# Mutating a minibinder against an Acinetobacter DUF1877 domain-containing protein

Target, the Acinetobacter DUF1877 domain-containing protein: MDAFLFSIAPNDLENLMLDAYSMEDIEHAPNLQQQIDLGKLWPVLDQVLSQHSSASLSLHDLIYAEYPISEHPKLKPVARYNPAVHVMELTQALEQISTEDLQKYCRQHRPTSDVAQLLGDNTAELDQAELTLLLTQLKSFYRNAMQQNHAVISLIAENLRPKRLI

Starting minibinder, 79 residues: NSSGDISPEDLSQIGRFFFVFSHSENPKQKKRAIEKLRKAAKRLGDRELAEFLEEVEDMPPEVQRRLVREFRKRKYERQ

Co-folded model of the target and the binder:
């Protein structure tokens, strides 16, 4: 199960939301500004981030995003987005989570059954250094998106092959 | 014959159009969004949606966001 995040200017996201005919239009949208490949360990990172959620802010949205673009399980890719105002809220919370917090959580907790299913064969290959790098990359991605007042698109599906950004 | 028969793709489109309508700060994009919603209502034969759009079109933006959220919850998330 692949996961990618993209940043996009709000007006470009609105044009995409109004004009897209198919989910391939979403996957290959023009004007994407950043791209991050979350690799294979993103389900573990999502579990850790979700633990830091509050009553008013779900950090599950950092990876899955808040609003659907496509929610039908048979449509590829599964696409969701965070509006720019939500990106700002999420980024401020994300900055408060240290690599030490991540490492402590991973020492004290196992992947949940749902996370283990997403990991599949990779469950035995959990690498704390790889998770720490992923958190650092996610922070950099969201910080840049917040600074640019961008929205974030999340794509989660099998065998994603988005166009590479230059 | 009912909103329970709406395709996943049509539901996704309506959701995107509603989001742009209720949240965009660009009047041109808000107008485009509601026009697409009206076309969807006509194509689907959805009188309830069409009547809601006439009611909400001229309301202040914060009222639009609240009414759209309540309408979507009642119509598409019921059950």
């Amino acid at each position: 199960m692949d996961a990618f995040l993209f940043s996009i200017a709000p007006n470009d996201l609105e044009n995409l939301m109004l004009d897209a005919y198919s989910m391939e239009d979403i996957e290959h949208a023009p004007n994407l500004q950043q791209q991050i490949d979350l690799g294979k360990l993103w389900p573990v990172l999502d579990q850790v981030l979700s633990q830091h959620s509050s009553a008013s802010l779900s950090l599950h949205d950092l990876i899955y995003a808040e609003y659907p673009i496509s929610e039908h399980p048979k449509l590829k890719p599964v696409a969701r987005y965070n509006p720019a105002v939500h990106v700002m809220e999420l980024t401020q919370a994300l900055e408060q989570i240290s690599t030490e917090d991540l490492q402590k959580y991973c020492r004290q907790h196992r992947p949940t059954s749902d996370v283990a299913q997403l990991l599949g064969d990779n469950t035995a290959e959990l690498d704390q250094a790889e998770l720490t790098l992923l958190l650092t990359q996610l922070k950099s991605f969201y910080r840049n998106a917040m600074q640019q007042n961008h929205a974030v698109i999340s794509l989660i599906a099998e065998n994603l092959r988005p166009k590479r950004l230059i | 014959n009912s909103s329970g028969d709406i395709s996943p793709e049509d539901l996704s489109q309506i959701g995107r159009f509603f989001f742009v309508f209720s949240h965009s700060e660009n009047p041109k994009q808000k107008k485009r969004a509601i026009e697409k919603l009206r076309k969807a209502a006509k194509r689907l034969g959805d009188r309830e949606l069409a009547e809601f759009l006439e009611e909400v079109e001229d309301m202040p933006p914060e009222v639009q966001r609240r009414l759209v959220r309540e309408f979507r919850k009642r119509k598409y998330e019921r059950q």

Nothing here is measured experimentally; all structures and binding effects are computational predictions.

## Mutant 1: S12->N + S24->L + Q29->Y

Binder S12, in helix 1, grazes target I69 and S70. Binder loop residue S24 hydrogen-bonds to target E14, while Q29, in helix 2, rests against target E14 and hydrogen-bonds to N15.

The triple mutant shows much poorer predicted binding than the starting design. It cannot be placed reliably on the target. Lost hydrogen bonds may contribute, but no single mutation can be blamed.

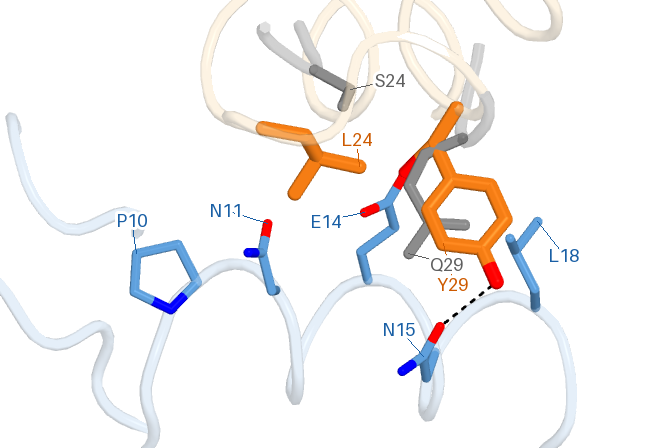
Binder Q29->Y and S24->L near target E14, N15 and L18, with old side chains gray, new ones orange and target residues blue. These views use one predicted model apiece and draw its polar contacts as dashes; the discussion ignores those that don't recur across predictions.

## Mutant 2: V20->W

Binder V20, in helix 1, nestles against target E14, M17 and L18.

Predicted affinity for V20->W goes down sharply. No dependable complex emerges, perhaps because an indole ring cannot fit where the compact valine sits.

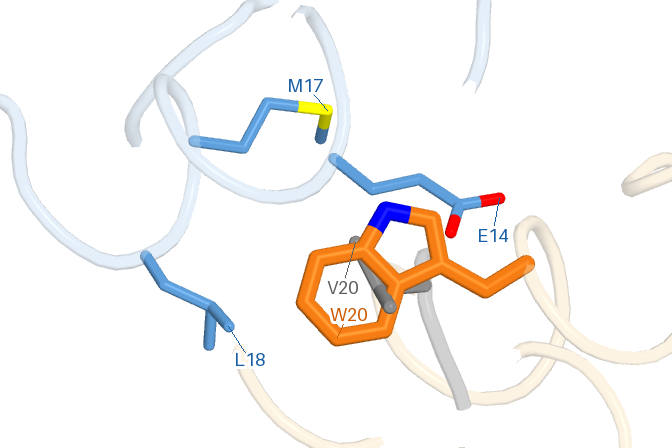
Binder V20->W beside target E14, M17 and L18.

## Mutant 3: V20->H

Histidine replaces the same binder valine, which contacts target E14, M17 and L18.

Seemingly, the mutant's computed affinity is far lower than that of the parent sequence, still the starting design. Its placement is uncertain. Histidine is both larger and more polar than valine, and either property could suit target M17 and L18 poorly.

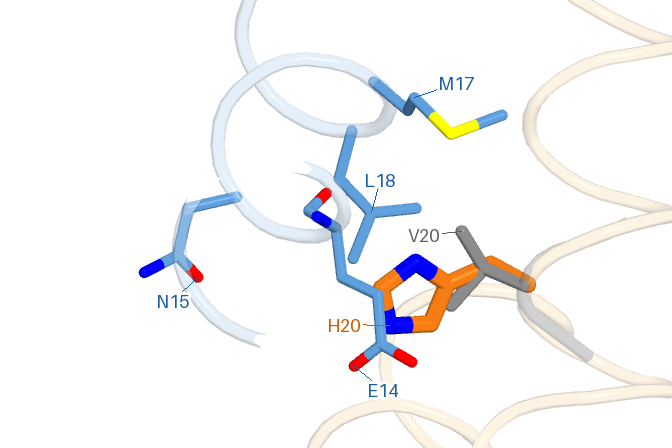
Binder V20->H, overlaid on the parent pose, with target E14, N15, M17 and L18.

## Mutant 4: R16->L

Binder R16, in helix 1, hydrogen-bonds to the backbone of target M17 and A20 and lies against target M17 and I69.

The R16->L mutant is one to drop: it is predicted to bind far worse. It has no convincing bound arrangement. Leucine offers a hydrocarbon surface but no side-chain donors, so losing the bonds to the target backbone is a likely cause.

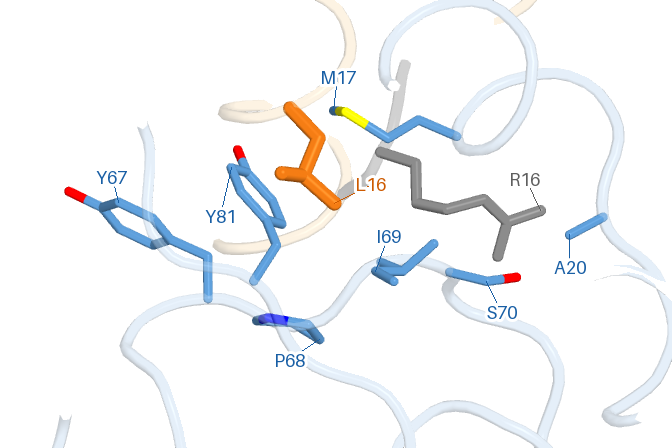
Binder R16->L with nearby target residues, including M17, A20 and I69.

## Mutant 5: V20->L

Binder V20, set against target E14, M17 and L18, becomes leucine, also aliphatic but larger by one carbon.

As far as predicted binding goes, V20->L is detrimental, though less so than tryptophan or histidine. Leucine touches the same target residues, so the contacts do not explain the loss. Valine's shorter shape may simply fit better.

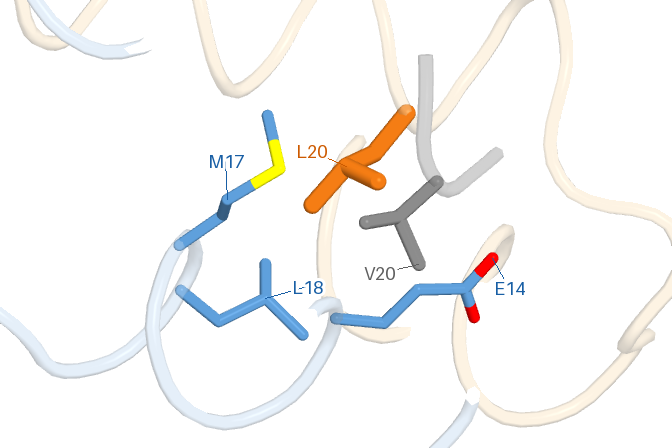
Binder V20->L next to target E14, M17 and L18.

## Mutant 6: S12->D + F19->N + H23->N

All three mutations lie in binder helix 1. S12 brushes target I69 and S70, F19 leans on target M17, Y67 and Y81, and H23 has no consistent partner.

Modelled binding for this mutant comes out as a gain over the parent sequence, and all three mutations carry forward. Binder D12 hydrogen-bonds to target S70 and touches target L75, which binder P8 now also reaches. Binder N19 hydrogen-bonds to the backbone of target P68, and binder N23 to target Y81.

This partly aromatic surface also offers hydroxyls and backbone groups, and short polar side chains seem to use them well. The credit belongs to the combination.

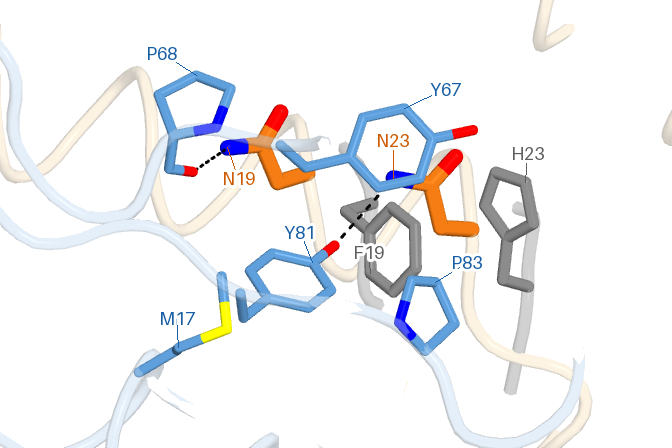
Binder F19->N and H23->N among target M17, Y67, P68 and Y81.

## Mutant 7: F17->E

Binder F17, in helix 1, makes a hydrophobic contact with target L18.

The F17->E mutant shows far poorer predicted binding than the new parent sequence. No reliable pose is found. A carboxylate beside a leucine would probably give up water without gaining a polar partner.

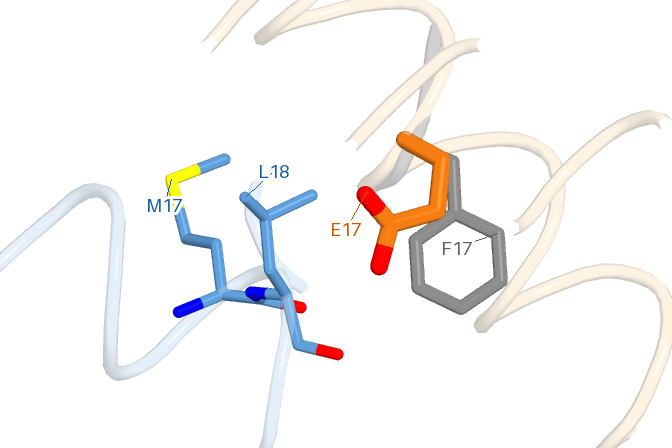
Binder F17->E, superimposed on the parent pose, with target M17 and L18.

## Mutant 8: R16->W + Q29->E + A33->L

Binder R16 bonds to the backbone of target M17 and A20 and contacts I69. In binder helix 2, Q29 hydrogen-bonds to target N11 and N15 and touches E14, while A33 just reaches target L18.

Predicted affinity for this mutant falls steeply, and its contacts cannot be assigned. Removing the arginine could be enough, judging from R16->L, although the other mutations may add to the loss.

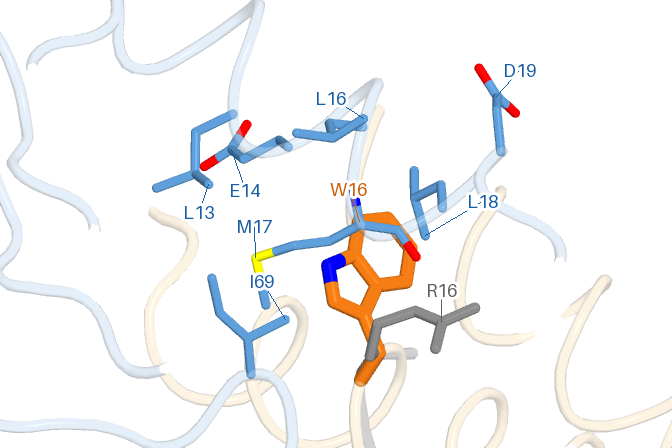
Binder R16->W, laid onto the parent pose, near target M17, L18 and I69.

## Mutant 9: D12->T + S24->H + N26->R

Binder D12 hydrogen-bonds to target S70 and touches L75. In the binder loop, S24 hydrogen-bonds to target E14, and N26 to target N11.

The mutant's computed affinity appears far lower than that of the parent sequence. Its position on the target is unresolved. Each mutation alters a hydrogen-bonding side chain, so any of them could disturb the fit.

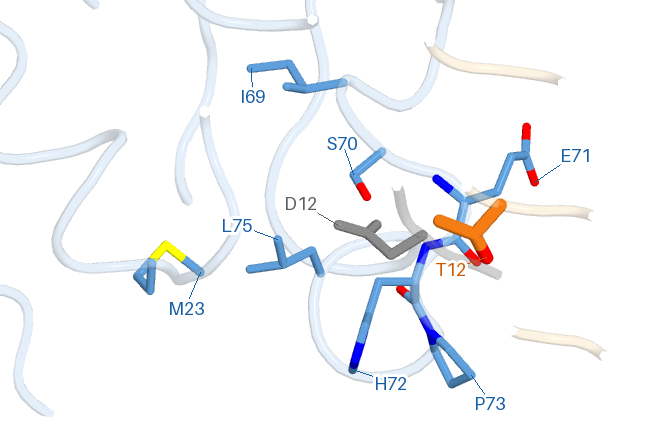
Binder D12->T beside the target loop containing S70, E71 and H72.

## Mutant 10: P8->N

Binder P8, early in helix 1, sits against target H72 and L75.

For P8->N, the prediction is essentially no gain, no loss, and the parent sequence keeps proline. Binder N8 still touches target H72 but not L75, and binder D12 loses its close packing with target S70 and L75. These contacts appear to contribute little.

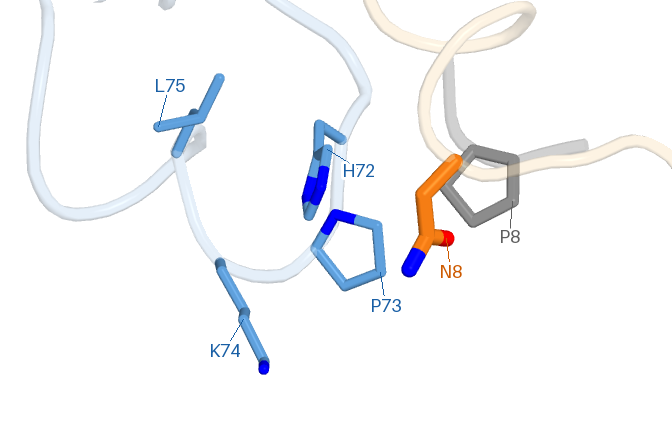
Binder P8->N with target H72, P73, K74 and L75.

## Mutant 11: F17->Y + Q29->E + E54->D

Binder F17 touches target L18, and binder Q29 hydrogen-bonds to target N11 and N15 while lying against E14. Binder E54, in helix 3, makes no lasting target contact.

For predicted binding, this combination is strongly detrimental. No trustworthy complex results. Binder E29 might repel target E14, and the tyrosine hydroxyl might suit target L18 poorly, but neither effect is isolated.

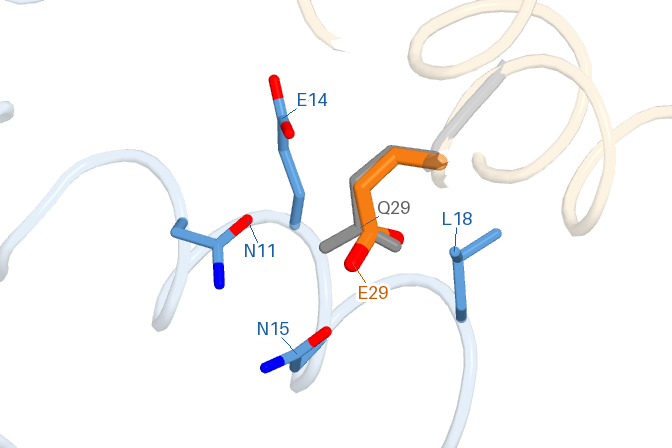
Binder Q29->E, placed on the parent pose, with target N11, E14, N15 and L18.

## Mutant 12: R16->M

Methionine replaces binder R16, which contacts target M17 and I69 and hydrogen-bonds to the target backbone at M17 and A20.

When binding is computed for R16->M, the result is a large loss relative to the parent sequence. The binder finds no clear resting place. A long, flexible chain is apparently not enough: methionine, like leucine and tryptophan, lacks the guanidinium group that can bridge backbone carbonyls.

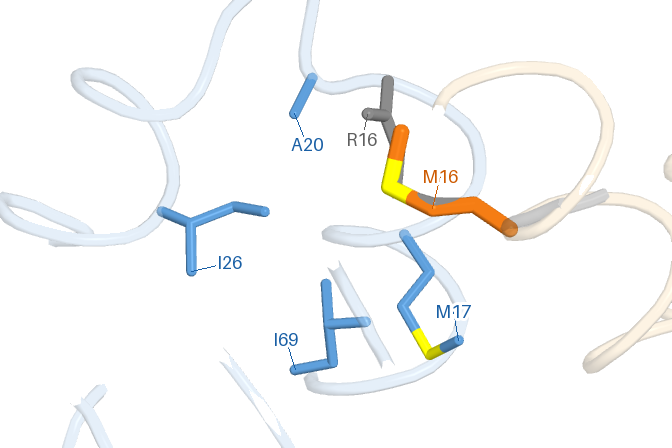
Binder R16->M, overlaid on the parent pose, with target M17, A20, I26 and I69.

## Mutant 13: N26->D + K36->L + K75->Y

Binder loop residue N26 hydrogen-bonds to target N11. Binder K36, in helix 2, touches target L18, hydrogen-bonds to its backbone and forms a salt bridge with target D19. Binder K75, in helix 4, has no regular partner.

This mutant shows better predicted binding and becomes the parent sequence. Binder D26 only skims target N11, L36 keeps just the nonpolar contact with target L18, and Y75 remains unengaged. Elsewhere, binder R16, N19 and N23 gain packing against target M23, Y81 and Y67, respectively. Binder P8 and D12 leave target L75, and R16 loses its bond to target A20.

The mutated sites' own contacts do not explain the gain. A better seating of helix 1 might, with no single mutation identifiable as the cause.

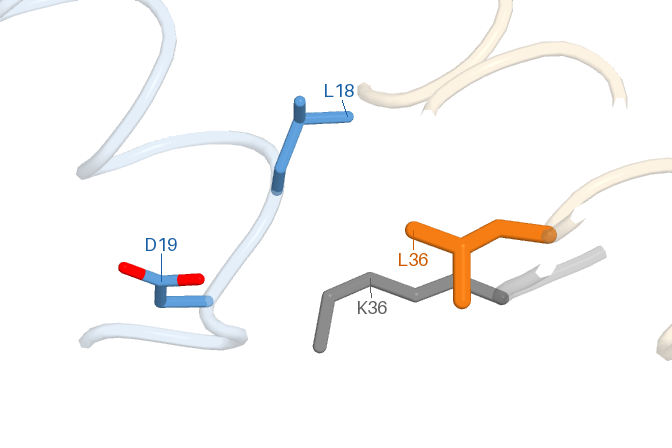
Binder K36->L beside target L18 and D19.

## Mutant 14: F17->W + R32->L + R69->H

Binder F17 and R32 both touch target L18. R32, in helix 2, also hydrogen-bonds to target N15 and pairs with the charge of target D19. Binder R69, in helix 4, has no stable contact.

Predicted affinity for this mutant drops a long way, leaving no credible pose. Losing the polar bonds of binder R32 or crowding target L18 with tryptophan could each contribute.

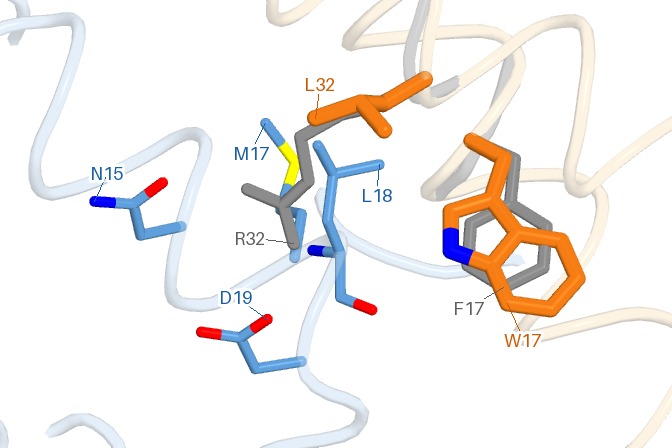
Binder R32->L and F17->W, laid onto the parent pose, with target N15, M17, L18 and D19.

## Mutant 15: A33->G

Binder A33, in helix 2, makes only glancing contact with target L18.

Seemingly, the modelled affinity of A33->G is higher than that of the parent sequence, and the mutation is kept. Glycine has no consistent target contact, but the binder shifts position. Binder R16 regains its bond to the backbone of target A20 and lies against target Y21 instead of M17 and M23. Binder N19 gains a hydrogen bond to target Y81, while binder F17 comes away from target L18.

Glycine usually costs helix stability, so the benefit is probably indirect: removing a methyl group may let the binder settle into better hydrogen-bonding geometry.

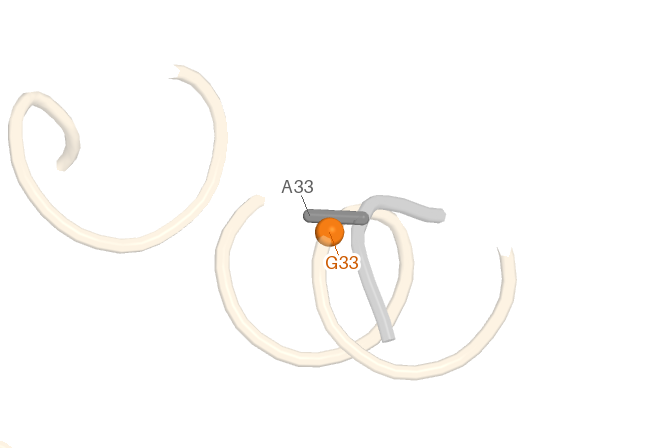
Binder A33->G, with the old binder laid onto the new pose and no target residue close enough to draw.

## Mutant 16: V20->N

In the shifted pose, binder V20 only brushes target E14.

The V20->N mutant is a drop: it is expected to bind far worse, and the parent sequence stands. No well-defined complex forms in the model. Valine's faint contact does not explain so large a loss; a compact nonpolar residue here may support the binder's own packing or its approach to the target.

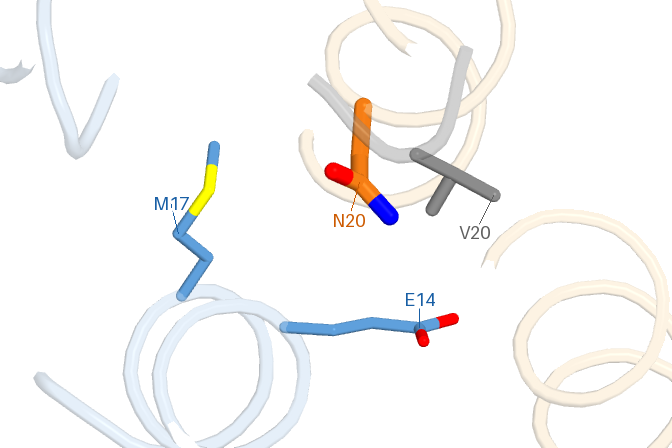
Binder V20->N near target E14 and M17.

## The best design and what the target favors

Mutant 15 is the best design, with far better predicted binding than the start and a confidently modelled interface. It carries S12->D + F19->N + H23->N + N26->D + A33->G + K36->L + K75->Y.

Final sequence: NSSGDISPEDLDQIGRFFNVFSNSEDPKQKKRGIELLRKAAKRLGDRELAEFLEEVEDMPPEVQRRLVREFRKRYYERQ

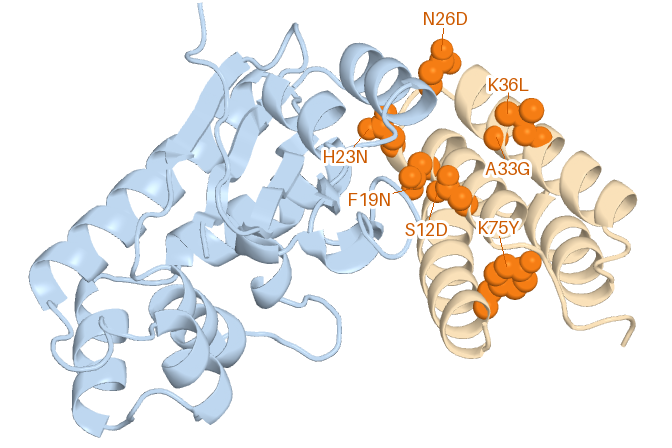
The whole final complex, with the target pale blue, the binder pale orange and side chains that differ from the start as orange spheres.

The predictions favor a binder helix 1 rich in hydrogen-bonding side chains, many aimed at the target backbone. Arginine at 16 bonds to the backbone of target M17 and A20 and to S70. Aspartate at 12 bonds to target S70, H72 and the E71 backbone. Asparagine at 19 bonds to target Y81 and the backbone of P68 and I69, while asparagine at 23 bonds to the target P10 backbone and lies against L13, M17 and Y81. The aspartate and both asparagines are supported only as a set.

Around this helix, the final model pairs binder arginines with target glutamates: R32 with E14, R65 with E66 and E89, R69 with E66, and R72 with E71. Binder Q29 and E25 hydrogen-bond to target E14 and N149, respectively, while binder S22 and Y76 rest against target Y67 and E71. None of these positions is tested alone.

The predictions also favor small residues in two places: valine at binder position 20, over every larger or more polar replacement tried, and glycine at 33. They disfavor hydrophobic substitutes for binder R16 and glutamate in place of F17. Glutamate at binder position 29 and bulkier residues at 24 also look unfavorable, although that evidence comes only from combined mutations.